User: The target is a type II toxin-antitoxin system VapC family toxin from Caulobacteraceae.

Target sequence: MSEGLDLYYWDACIFYEWLKDEPVDRLMKQQVQHILRENKEKRNKICTSVIMHLEVLPKKVGRDEEIKYMGNFSSLHFFDIELDRNILSLAREIKDYYYEEKTETETYKIMSTGDSIQLATAIIHDATEFHTRDNKKKGGNVPLLTLCQTSPNGKICGKYSLKIVSPIAYQGDLLDS

Starting minibinder sequence: EDVPLTPEDEELFSDSEVRDYVDFFREQGFSFSRRVLEAAREAKARATSPYAFILSLFRILMADRAQ

The two are predicted to dock like this:
């Protein structure tokens, strides 16, 4: 029984860090590999959205990486989550909540459909942590790592709790001061 | 194979929320073949809400890609 285990939601960049031989971030790669070793021992759960298969599949990675990626989704501790009405409804709420004003009378959304689906999935399934590297605006969209900090009450839409972090072990002597 | 949308196809996806998801699915590499569009038309006729249609459309697209 896996009750009480941490549940990590993985964004595409986490899968890429796992699957590609050359790390973009060595400390993230090490932590991702550690999480996977713990997952094989059933000490955590990893999930993602079914839309992740579109991000990682053959146009984005090589054949060996695709086989490795798909092979893990045969476990109760490493699984994908189908879209359903509840996820789509919450994704819409998230997408509608986050906007910027272009003029006093015109706004545009700063939350992508893909990100809104991922956040909604993680929230509804009570993910312990949402793992990403996204800390910069991309195409005008809000960075996910700072989303809670810049949201009312530190919560998504002012009301949904989710811990969004990069899975890295980072500690420098200079940061202890 | 992805085909150009006719005016009738455009009306199928006229709801703005539905259109957002159509755009998202195209960005993710799904092809809107004639077969997909015909199945989508049937799904639209049975759908009780834009969400029901969006879910049906996603499932149609996933099934089409698997073939």

Advisor: All structures and binding changes here are computed, not measured, and reflect how a structure prediction model rates each variant's interface.

User: The first step is G29D, in a binder loop. What happens?

Advisor: It comes out behind in the prediction. G29 has no consistent contact with the target, and the aspartate variant cannot be placed reliably, so contacts do not explain the loss. The loop may need a backbone shape that glycine adopts more easily. The starting design remains the template, the design on which replacements are made.

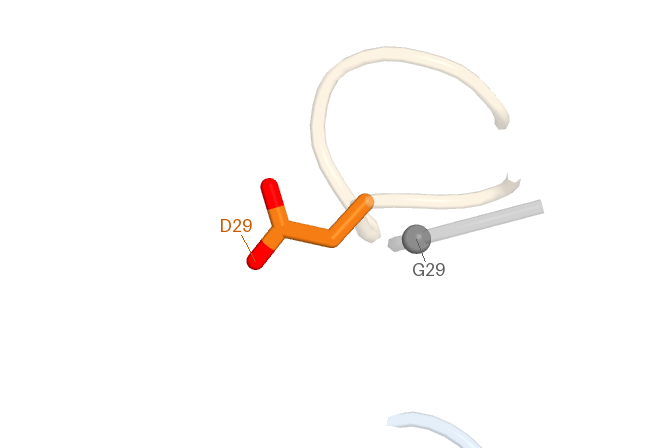
G29D, with the old side chain in gray and the new in orange; target residues are blue in close-ups, but none is near enough to appear here. Only one of the repeated predictions is pictured each time, with dashes for its possible hydrogen bonds; only those that persist from model to model count as bonds in the text.

User: What about F58N, in the binder's helix 4?

Advisor: That is computed to be strongly unfavorable. F58 rests against the target's V50 and L83, whereas with asparagine the model finds no dependable binding arrangement. A small polar amide is probably a poor cover for this hydrophobic patch. The template keeps F58.

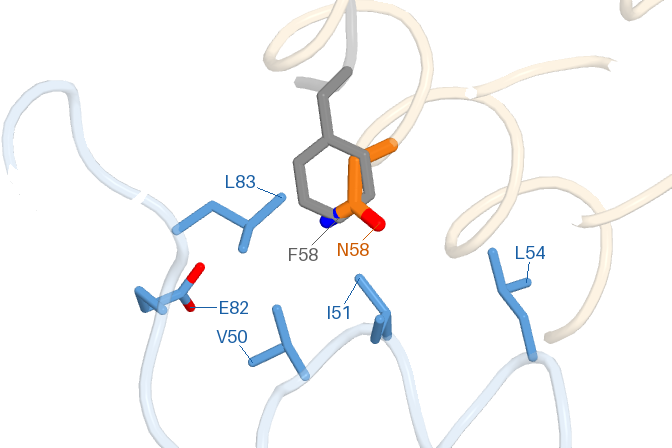
F58N beside target residues V50, I51, L54, E82 and L83.

User: How does D20E, in helix 2, fare?

Advisor: It comes out ahead in the prediction and becomes the template. D20 forms a salt bridge with the target's K95, and E20 keeps that pairing while also reaching K109. Glutamate carries the same charge on a longer side chain, which likely gives it better access to these lysines. Elsewhere, binder L55 loses its contact with target R85.

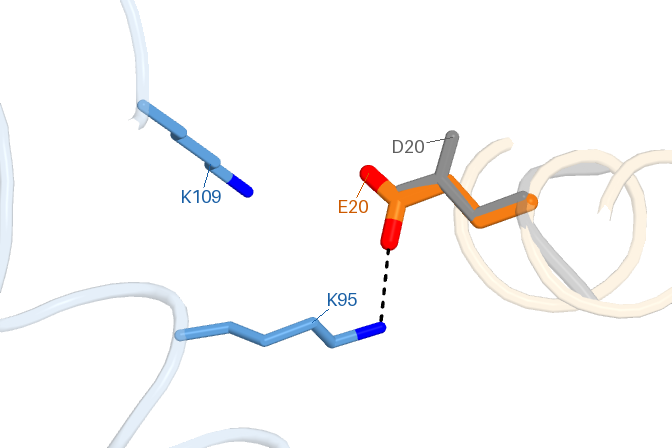
D20E with the target's K95 and K109.

User: With E20 in place, what does the loop replacement S31V do?

Advisor: The variant falls far behind in the prediction, so serine stays. S31 makes no lasting contact with the target, and the valine version has no trustworthy placement, leaving the result unexplained by contacts. One possibility is that a branched, nonpolar side chain disturbs the loop's shape.

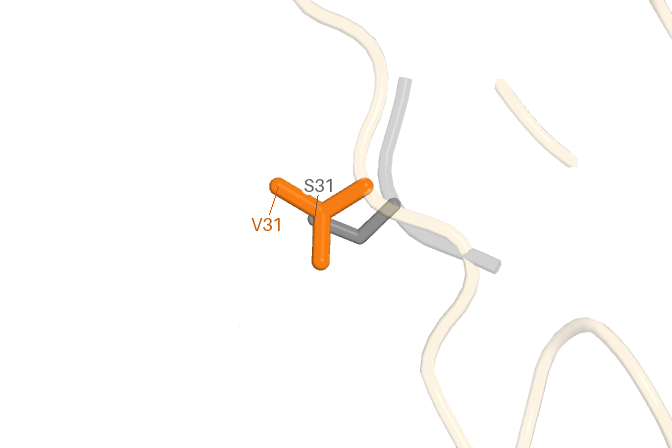
S31V, with no target residue close enough to be shown.

User: And Y51K, in helix 4?

Advisor: This replacement is computed to be highly unfavorable and is dropped. In the template, binder Y51 lies against the target's L88 and S89. With lysine, the model is unsure where the binder sits. Losing the broad ring probably costs packing, and the added positive charge may be repelled by the target's nearby R85 and R92.

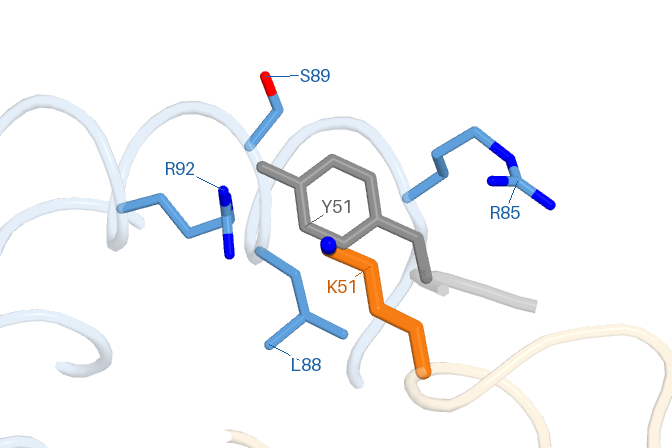
Y51K among target residues R85, L88, S89 and R92.

User: What comes of I54Y, in the same helix?

Advisor: It comes out far behind in the prediction. Binder I54 sits against target L88, while the tyrosine variant yields no reliable complex. The space seems suited to a compact hydrophobic side chain, and a long ring with a hydroxyl may crowd it. I54 is retained.

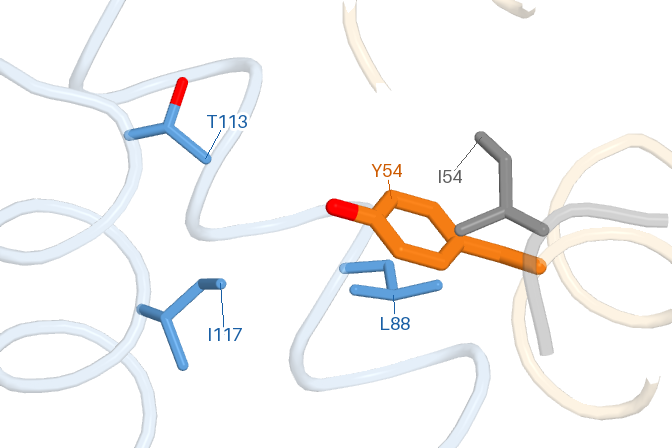
I54Y laid onto the template's pose, with target residues L88, T113 and I117.

User: Back in helix 2, how does E17P compare?

Advisor: The prediction puts it behind, and E17 stays. The glutamate lies along target R92 and forms a salt bridge with it, whereas proline only grazes it. Neighboring contacts shift: binder S16 gains a hydrogen bond to R92, binder E20 gains a salt bridge to R92 but loses target K109, and binder Y21 hydrogen bonds to the backbone of target L88. These gains apparently do not make up for the lost pairings, and proline may also strain the helix.

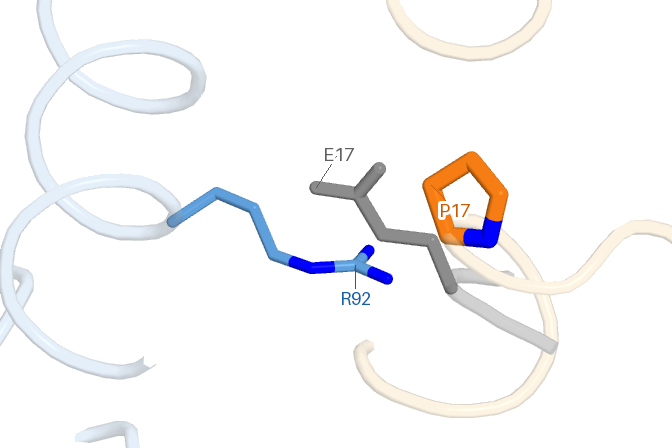
E17P next to the target's R92.

User: What is the result of L55Y, in helix 4?

Advisor: It is computed to be very unfavorable, so the template keeps leucine. Binder L55 fits against the target's L83, D84 and L88, where a loop meets a helix. The tyrosine variant has no well-defined position on the target. Its larger, stiffer side chain may not fit that junction.

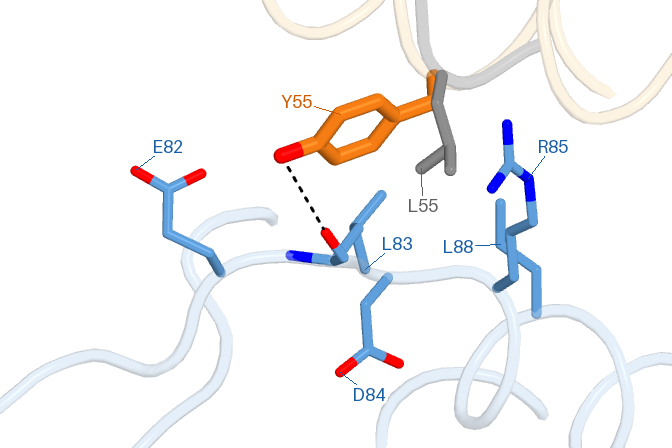
L55Y with target residues E82, L83, D84, R85 and L88.

User: How does the binder do with E17T?

Advisor: It comes out behind in the prediction and is not carried forward. Threonine still lies against target R92, but a hydrogen bond takes the place of the salt bridge. Binder E20 settles against target K95 and loses its pairing with K109, while binder Y21 gains a hydrogen bond to the backbone of target L88. Together with proline, this suggests that a neutral residue serves less well here than an acidic one.

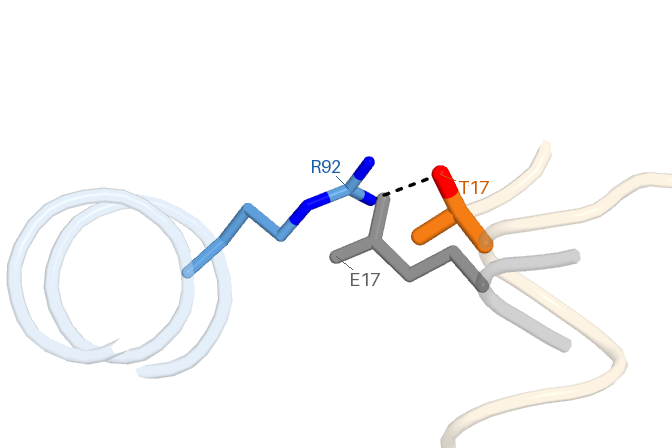
E17T alongside target R92.

User: What about F58K, in helix 4?

Advisor: The prediction places it far behind the template, which is unchanged. The phenylalanine ring that covers target V50 and L83 is gone, and no convincing complex emerges. Both asparagine and lysine do poorly here, pointing to a need for a sizable hydrophobic side chain.

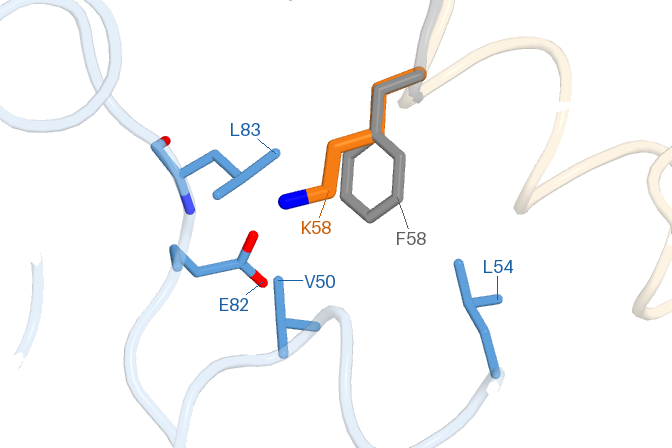
F58K overlaid on the template's pose, near target residues V50, L54, E82 and L83.

User: How does E20K turn out in helix 2?

Advisor: It is computed to be strongly unfavorable, and E20 remains. Glutamate pairs with the target's K95 and K109, while the lysine variant cannot be positioned with confidence. Repulsion between like charges is the likely cause, consistent with both aspartate and glutamate forming salt bridges here.

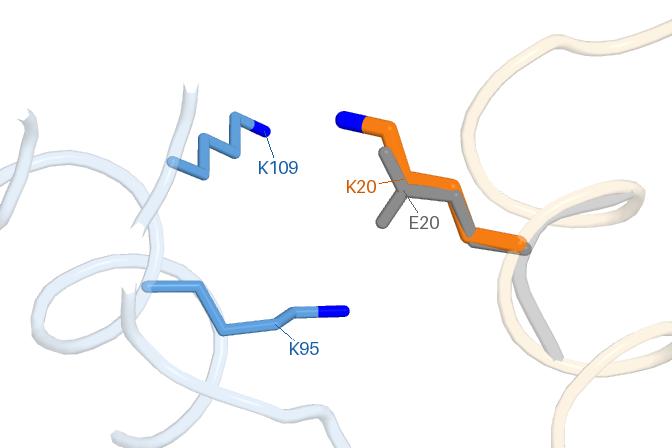
E20K superimposed on the template's pose, with target K95 and K109.

User: And E17K, one turn away?

Advisor: That step comes out far behind in the prediction. Binder E17 pairs with target R92, and with lysine the binding arrangement becomes uncertain. The series suggests a charge preference: negative glutamate does best, neutral proline and threonine do worse, and positive lysine does much worse. The template keeps glutamate.

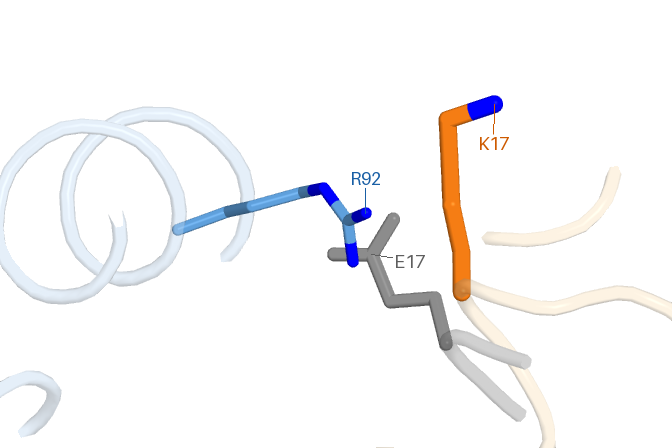
E17K with target residue R92.

User: What does F24S, further along helix 2, do?

Advisor: It is computed to be unfavorable by a wide margin and is set aside. Binder F24 nestles against the target's I51, T113, G114 and I117, but the serine variant finds no dependable placement. Because G114 has no side chain, it plausibly leaves a hollow that a ring can fill and a small polar serine cannot.

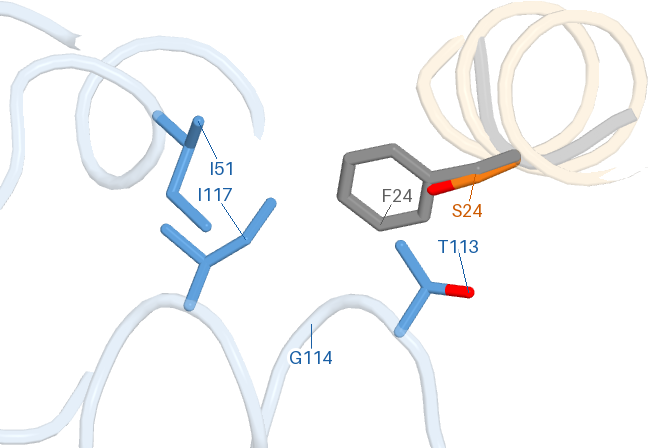
F24S laid onto the template's pose, with target residues I51, T113, G114 and I117.

User: How about R59M, in helix 4?

Advisor: It lands far behind in the prediction, so arginine stays. Binder R59 only brushes target L83, and the methionine variant gives no reliable complex. So light a contact does not explain so large a loss. Arginine might support the binder's own structure, but that is conjecture.

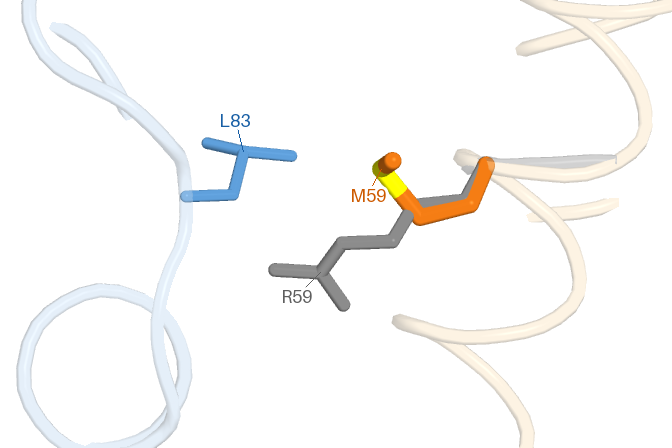
R59M overlaid on the template's pose, beside target L83.

User: What happens with A52D, in the same helix?

Advisor: This replacement is computed to be favorable and joins D20E in the template. Binder A52 has no persistent target contact, while D52 comes just within reach of target R85. Attraction between opposite charges may help, although no salt bridge is modelled and the faint contact is only a partial explanation.

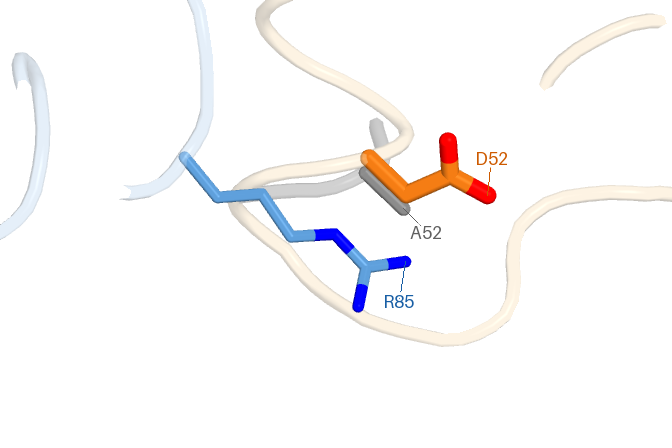
A52D near the target's R85.

User: And D52W, at that same position?

Advisor: It comes out behind in the prediction, so D52 is kept. Tryptophan lies against target R85, which aspartate only skims, yet the fuller contact brings no advantage. Since aspartate outperforms both alanine and tryptophan, negative charge seems to matter more here than size.

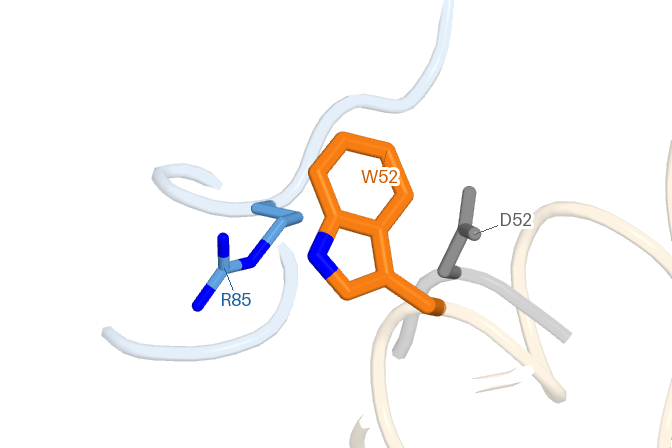
D52W with target residue R85.

User: How does M62R, further along helix 4, compare?

Advisor: The prediction puts it ahead, and R62 enters the template alongside E20 and D52. Methionine makes only glancing contact with target L54, whereas arginine forms a salt bridge with target E82. The gain probably comes from giving a lightly used position a long, positive side chain that can reach this acidic loop residue.

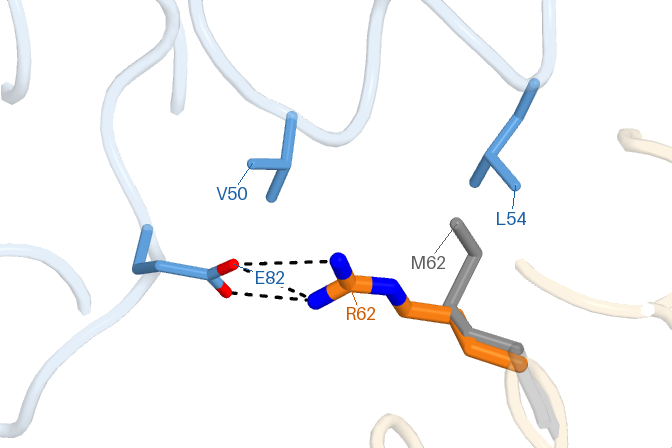
M62R with target residues V50, L54 and E82.

User: What about R65K, near the binder's C-terminus?

Advisor: It comes out about level in the prediction, and the template keeps R65. Arginine just grazes target L54, and lysine has no regular target contact. That marginal touch appears to contribute little, and the replacement preserves the positive charge.

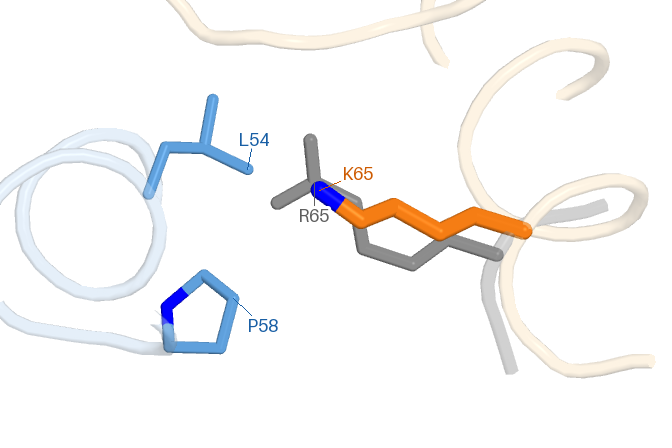
R65K with the target's L54 and P58.

User: Which design is best overall?

Advisor: The one carrying D20E, A52D and M62R, which comes out far ahead of the starting design in the prediction and has a confidently modelled interface.

Final sequence: EDVPLTPEDEELFSDSEVREYVDFFREQGFSFSRRVLEAAREAKARATSPYDFILSLFRILRADRAQ

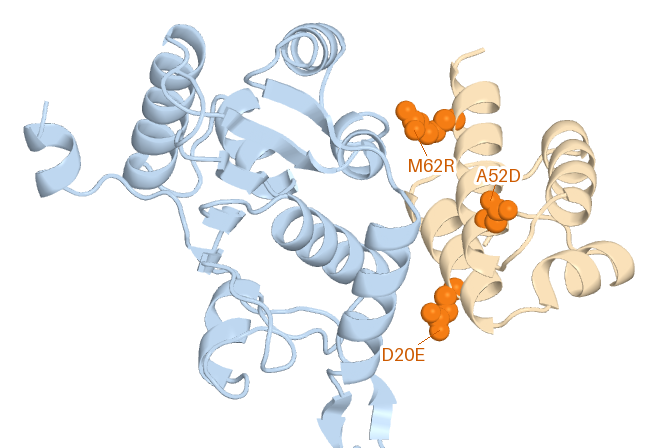
The whole final complex, with the target in pale blue, the binder in pale orange and the side chains that differ from the start as orange spheres.

User: What does this target want from a binder?

Advisor: The predictions favor a closely fitted hydrophobic center with matching charges around it. From the binder's helix 2, Y21 covers target L88, T113 and I117, and F24 covers target I51, T113 and G114. From helix 4, Y51 meets target R85, L88 and S89, I54 meets target L88, L55 meets target L83, D84 and L88, and F58 meets target V50 and L83. The results support aromatic rings at binder positions 24, 51 and 58, and compact aliphatic side chains at 54 and 55. Binder Q28 and F30 also rest on target L54, and binder S49 hydrogen bonds to target R85, but these positions, like Y21, are not tested by any replacement.

Around that center, the predictions favor acidic residues facing the target's basic helix. In the final model, binder E17 lies against target R92, while binder E20 forms the salt bridges, now with target R92 and K95. Aspartate is preferred at binder position 52, near target R85. The preference reverses at the target's acidic E82, which pairs with binder R62.

For predicted binding, avoid lysine at binder positions 17, 20 and 51, small polar or charged residues in place of the interface rings, and tyrosine at 54 or 55. Binder G29, S31 and R59 are also best kept, since the replacements tried there are computed to be unfavorable even though these residues have little or no contact with the target.